Mutating a minibinder against a DUF2383 domain-containing protein

The target was a DUF2383 domain-containing protein from Xanthomonadaceae.

Target sequence: MNKTAKTLNHLVEALNDGIDFHQHAAKETSHPGYRELFQRMAALKGRIAVDLKSEIAHQGVEPDQDGTWLGSIRKGYADLKASLKKDSDAAYIATLEEQEDRVLEAFRDALDAGQPVRVRELAARHLPEVQQMHDQMRALKKAKAA

Starting binder sequence: SPPILLNDEQLRLLFGLLDYIIKGNARFQARYREIAASGDEENYAENLAEARAKEAELHDMNTYAQDVLARYEEGVRLAQ

A model of the two together, with the target as the first chain:
């Protein structure tokens, strides 16, 4: 697998894990506002992932379609934590914010000067939206902690 | 950490997570063997660092799960 496709698939994996995690949290919450937010964030990540998957396919490589095994463990970890807290929404929001950190870090790493030009172009294209999703979830985490 | 009692669903979640962690550890051992055997000298350091970071995350989740297990075992002892 060439460097461009490999690096973009790492971004797609982070996005797929984020999609799965937000969809899972949306099913678990009874708060309509949080459910709507989590669904919107999953949809936004899906649109970004489609753009990256299109480039991976153009490189002649099969794009990653699903979350990772580690992402599945993270969901189980979040479920256990949520089951032990009085405010289960706070537990899911905190772990979703951790996933947003992973996505943002992955996109920032993809902007490194040593990365292929096409990777840097695609990462730069989507960084503002990735940053906004991270900042929104962090703000929600802080509001729940207050 | 204070002792805790867990209901059936919480126990299912705890032991399910512990099982996944065991399987995850086995996957990292296999991954390290793959990296060592790959001959990919150009990407060796990057591949190893990535695997170590993910294993460290799994270790942190295991530390949490083991703490919950220990608290549960203590809770059971105190309730008996």
């Amino acid at each position: 697998m060439n460097k461009t496709a490999k690096t973009l698939n790492h971004l797609v994996e982070a996005l797929n894990d984020g999609i799965d995690f937000h969809q899972h949290a949306a099913k678990e919450t009874s708060h309509p506002g949080y459910r709507e937010l989590f669904q919107r964030m999953a949809a936004l990540k899906g649109r970004i992932a489609v753009d990256l998957k299109s480039e991976i396919a153009h490189q002649g490589v099969e794009p990653d379609q699903d979350g990772t095994w580690l992402g599945s463990i993270r969901k189980g970890y979040a479920d256990l934590k949520a089951s032990l807290k009085k405010d289960s929404d706070a537990a899911y929001i905190a772990t979703l914010e951790e996933q947003e950190d992973r996505v943002l870090e992955a996109f920032r790493d993809a902007l490194d000067a040593g990365q292929p030009v096409r990777v840097r172009e695609l990462a730069a294209r989507h960084l503002p939206e990735v940053q906004q999703m991270h900042d929104q979830m962090r703000a929600l985490k802080k509001a729940k902690a207050a | 950490s204070p002792p805790i009692l867990l209901n059936d669903e919480q126990l299912r979640l705890l032991f399910g997570l512990l099982d996944y962690i065991i399987k995850g550890n086995a996957r990292f051992q296999a991954r390290y063997r793959e990296i060592a055997a790959s001959g990919d000298e150009e990407n060796y350091a990057e591949n190893l660092a990535e695997a170590r970071a993910k294993e460290a995350e799994l270790h942190d989740m295991n530390t949490y799960a083991q703490d919950v297990l220990a608290r549960y075992e203590e809770g059971v002892r105190l309730a008996q």

Every structure and every effect on binding described here was predicted by computer rather than measured.

In the first step, introducing G to S at position 16 and Y to F at position 64 was predicted to leave binding intact, and the starting binder remained the parent sequence. Position 16 made no lasting target contact in either form. F64 lay against the target's Y77, L80 and K81 just as tyrosine had, suggesting that the hydroxyl was dispensable.

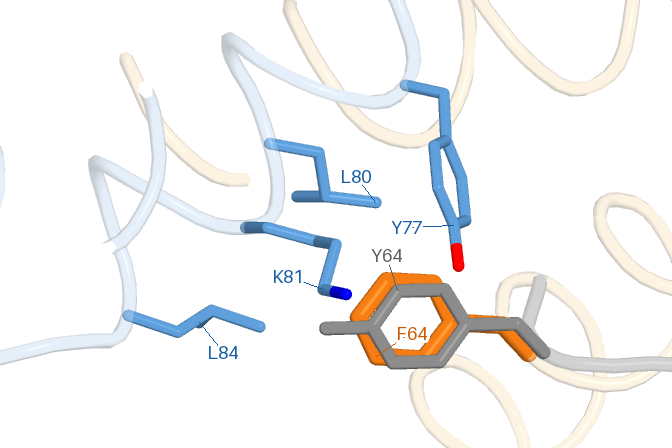
Y to F at position 64 beside target Y77, L80, K81 and L84, with the old side chain gray, the new one orange and target residues blue. The close-ups each come from a single predicted structure, whose polar contacts are dashed; the text goes by what most predictions agree on, which may be fewer bonds.

The predicted outcome of Q to L at position 10 and L to W at position 13 was a loss of binding, and both were discarded. Q10 had hydrogen-bonded to the backbone of target S83 and rested on L84; leucine, whose side chain cannot form that bond, only grazed them. W13 kept target D79 but lost L80, and the binder's L14 lost L80 too. Either mutation could have been responsible.

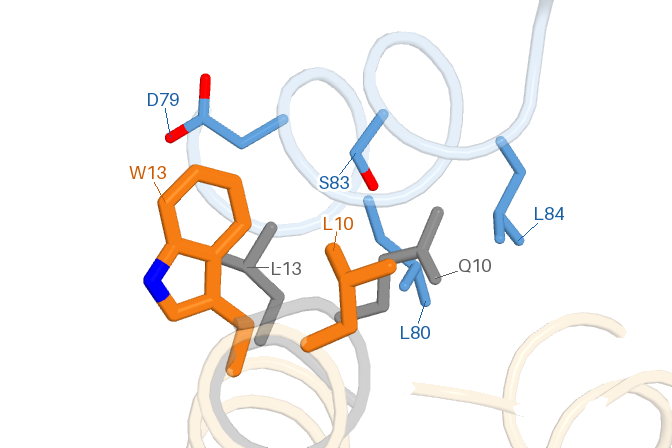
L to W at position 13 and Q to L at position 10, with target D79, L80, S83 and L84.

Modeling suggested that, with Y to Q at position 20 and Y to F at position 64, the binder retained its affinity. Glutamine met target I73 as tyrosine had, so an aromatic ring seemed unnecessary at position 20. F64 again preserved its contacts. The parent sequence stood.

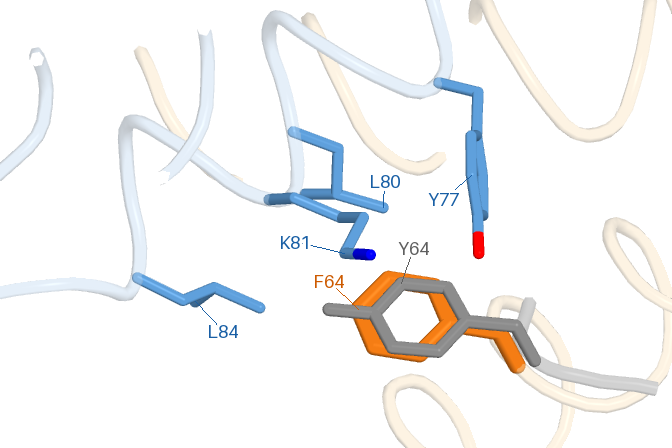
Y to F at position 64, with target Y77, L80, K81 and L84.

Introducing I to V at position 4 and E to D at position 50 left predicted binding about the same, and neither was kept. The binder's loop residue I4 had brushed target L84, and its E50 had brushed target H10. The shorter replacements lost these marginal contacts, apparently at little cost.

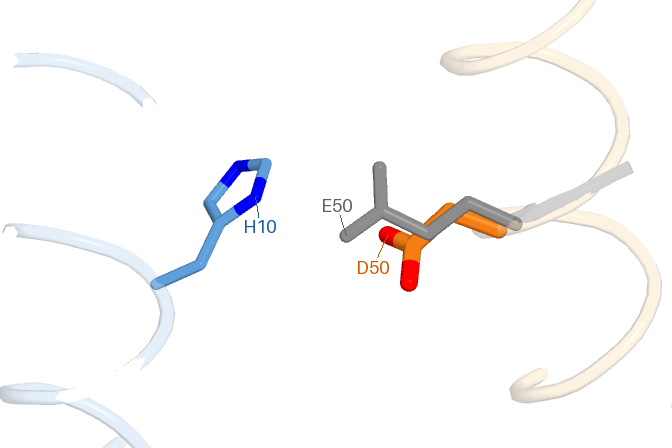
E to D at position 50, with target H10.

The computed outcome of Q to M at position 10 and K to R at position 54 was no real change, so the parent sequence stayed. M10 gave up the hydrogen bond but lay against target S83 and L84, which may have compensated. R54 still touched target L70, while placing its positive charge near target R74. Elsewhere, binder D40 gained a salt bridge to target K6.

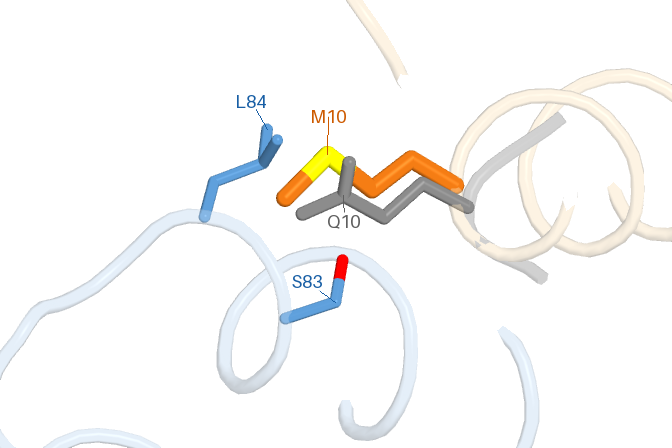
Q to M at position 10, with target S83 and L84.

Modeling suggested that affinity held after E to Y at position 46 and Y to I at position 64, and neither was carried forward. Y46 only skimmed target H10. The smaller I64 kept target Y77 but no longer reached L80 or K81, implying that the ring's full reach was not essential.

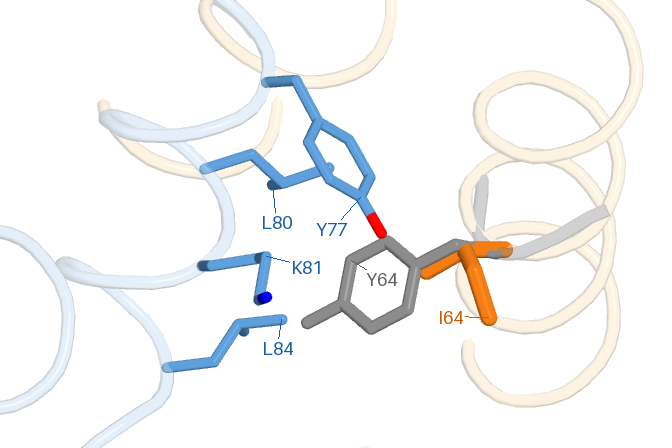
Y to I at position 64, with target Y77, L80, K81 and L84.

Introducing Y to M at position 20 and R to Q at position 27 was predicted to raise binding, and this variant became the parent sequence. M20 still contacted target I73 and Q27 still contacted target W69, while binder L17 gained contact with target G76. Flexible methionine may have let the helices settle together, or a neutral residue may have suited position 27 better. This step could not separate the two.

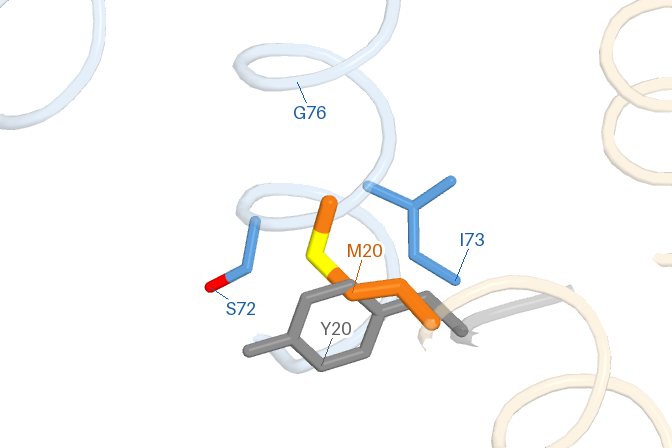
Y to M at position 20, with target S72, I73 and G76.

The predicted outcome of F to V at position 28 and Y to F at position 64 was essentially no change, and the new parent sequence stood. V28 still met target W69, and F64 kept tyrosine's partners. Binder E57 and L58 gained contact with target L70 and W69, respectively, while binder Q10 lost target L84 and binder L17 lost target G76 and L80. These shifts may have canceled out.

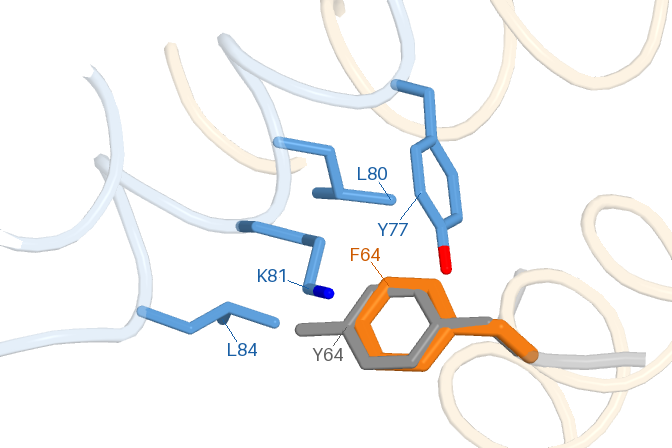
Y to F at position 64, with target Y77, L80, K81 and L84.

Modeling suggested that, upon Q to Y at position 10 and L to W at position 17, the binder lost a great deal of affinity, and the pair was rejected. Y10 hydrogen-bonded to the target backbone at L80 instead of S83. W17 kept leucine's contacts with target G76, Y77 and L80 and added a hydrogen bond to the I73 backbone. On the binder's second helix, however, M61 lost target R74 and Y64 lost target L80. The two bulky rings may together have disturbed the fit, but the contacts did not explain so large a loss.

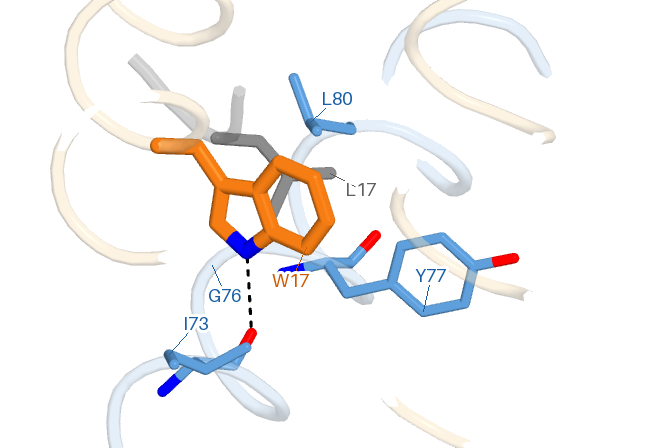
L to W at position 17, with target I73, G76, Y77 and L80.

Introducing E to L at position 50 and M to I at position 61 was predicted to leave binding intact. L50 removed a negative charge near target E13 and lightly touched target H10. I61 stayed against the target's hydrophobic I73 and Y77 but lost R74. Any relief of repulsion brought no net benefit, and neither mutation was kept.

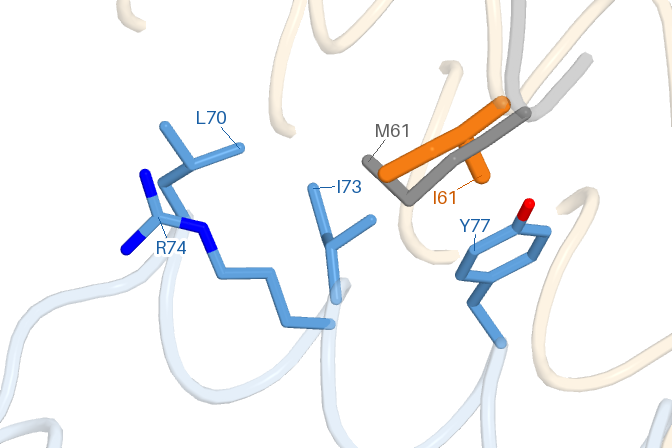
M to I at position 61, with target L70, I73, R74 and Y77.

The computed outcome of L to Y at position 17 and E to D at position 57 was little change, leaving the parent sequence in place. Y17 covered target G76, Y77 and L80 and also reached I73, so this position could accommodate a ring. The shorter D57 kept the salt bridge to target R74 but lost the one to R102.

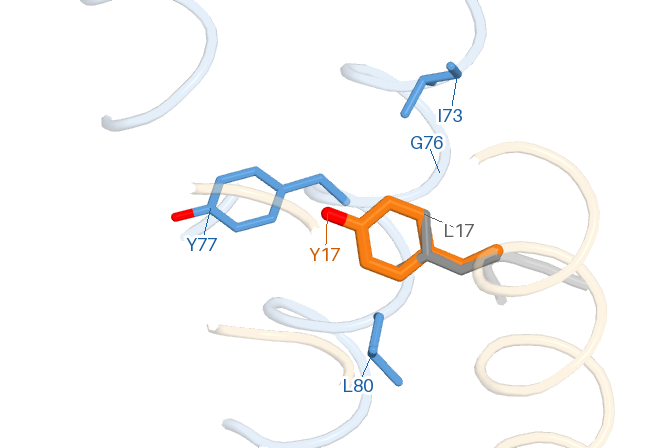
L to Y at position 17, with target I73, G76, Y77 and L80.

Modeling suggested that, with N to D at position 47 and K to L at position 54, the binder lost affinity, so both were dropped. Locally the changes looked reasonable: D47 formed a salt bridge with target K6, and L54 stayed against target L70. Farther away, binder Q10 lost target L84 and binder L17 lost target G76 and L80. The same losses had been tolerated in an earlier step, so the cause remained unclear.

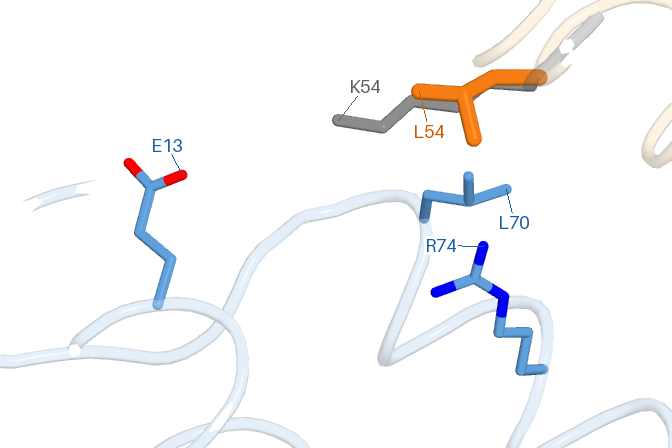
K to L at position 54, with target E13, L70 and R74.

Introducing L to V at position 17 and E to W at position 57 lowered predicted binding, and the parent sequence was retained. The smaller V17 no longer reached target Y77. W57 lay against target L70 and R102 but, being uncharged, could not replace glutamate's salt bridges to R74 and R102. Lost hydrophobic contact and lost charge pairing were both plausible causes.

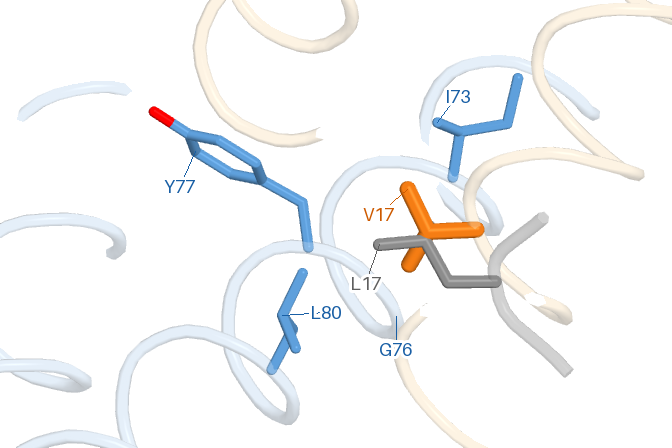
L to V at position 17, with target I73, G76, Y77 and L80.

The predicted outcome of E to R at position 9 and F to V at position 28 was an improvement, and both entered the parent sequence. E9 had made no persistent target contact, whereas R9 formed a salt bridge with target E28. V28 stayed on target W69, and binder E57 and L58 again picked up target L70 and W69, although some contacts elsewhere slipped. Since V28 had brought no gain when paired with F64, the new salt bridge was a likely contributor, but R9 was never tested alone.

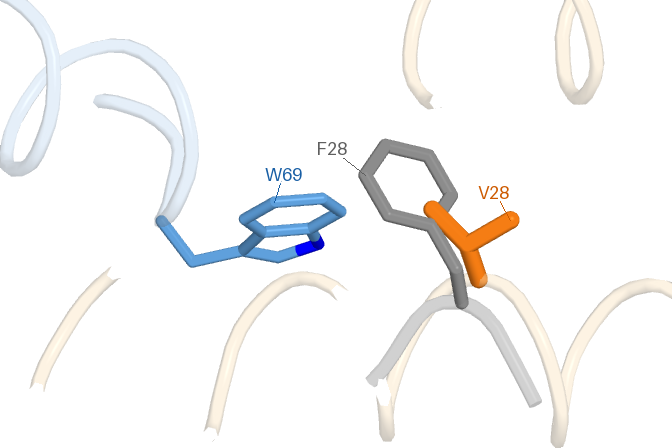
F to V at position 28, with target W69.

Modeling suggested that, upon A to E at position 56 and V to L at position 68, the binder retained its affinity. Position 56 did not engage the target in either form. The longer L68 reached target L80 as well as L84, but binder L17 and Y64 both lost L80, perhaps an even trade. Neither mutation was adopted.

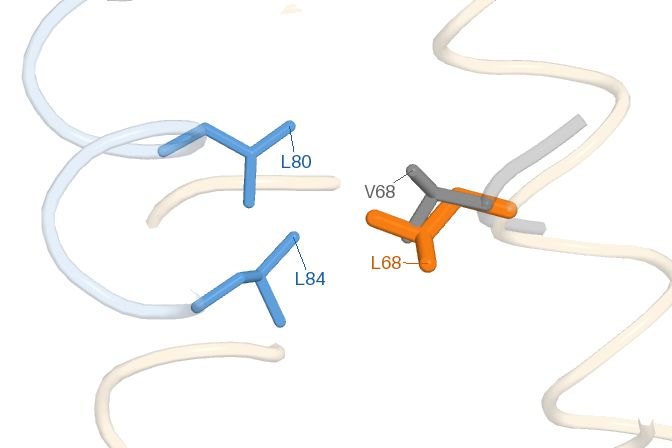
V to L at position 68, with target L80 and L84.

Introducing L to K at position 14 and I to A at position 21 was predicted to lower binding sharply, and both were discarded. L14 had rested on target L80, whereas K14 formed a salt bridge with target D79. A21, though smaller than isoleucine, sat more firmly against target I73, and binder E57 and L58 lost target L70 and W69. Trimming hydrophobic side chains from the first helix may have shifted the binder into a poorer pose.

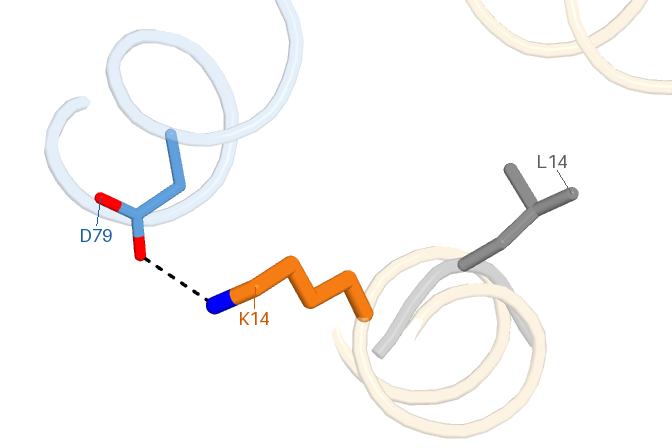
L to K at position 14, with target D79 and the old binder superimposed on the new pose.

The computed outcome of L to K at position 14 and G to M at position 24 was a loss of binding, and the parent sequence stayed. This time K14 remained against target L80. G24 had only grazed target W69 and I73; M24 pressed on I73, while binder Q27 and V28 lost W69 and binder L17 lost target L80. Bulk replacing glycine may have held the helix away, and a charge beside the target's leucine may also have been costly.

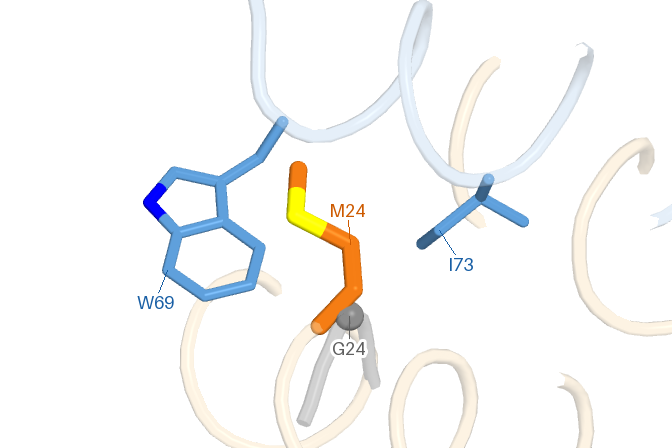
G to M at position 24, with target W69 and I73.

The best design overall carried E to R at position 9, Y to M at position 20, R to Q at position 27 and F to V at position 28. It was predicted to bind far better than the starting binder, and its interface was modeled with confidence.

Final binder sequence: SPPILLNDRQLRLLFGLLDMIIKGNAQVQARYREIAASGDEENYAENLAEARAKEAELHDMNTYAQDVLARYEEGVRLAQ

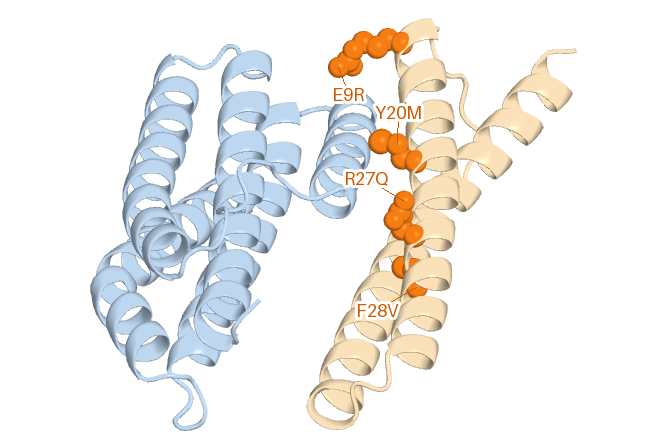
The final complex, with the target pale blue, the binder pale orange and side chains that differ from the start as orange spheres.

The predictions favored a largely hydrophobic face spread over two binder helices. On the first, L13, L14 and L17 gathered around target L80, M20 met target I73, and Q27 and V28 met target W69. On the second, L58, M61, Y64 and V68 followed the target's W69, I73, Y77, L80 and L84. Medium-sized nonpolar side chains suited most of this face, and position 64 accepted tyrosine, phenylalanine or isoleucine.

Around that face, the favored design placed a positive residue at position 9 for target E28, an acid at position 57 for target R74 and R102, and glutamine at position 10 for the target's S83 backbone, although methionine was tolerated there.

Because mutations came in pairs, the warnings were less certain. The predictions disfavored variants with lysine at position 14, tryptophan at 13, 17 or 57, valine at 17, alanine at 21, methionine at 24, leucine or tyrosine at 10, or D47 together with L54. An added salt bridge or hydrogen bond did not guarantee better predicted binding, and the favored variants kept their hydrophobic face largely in place.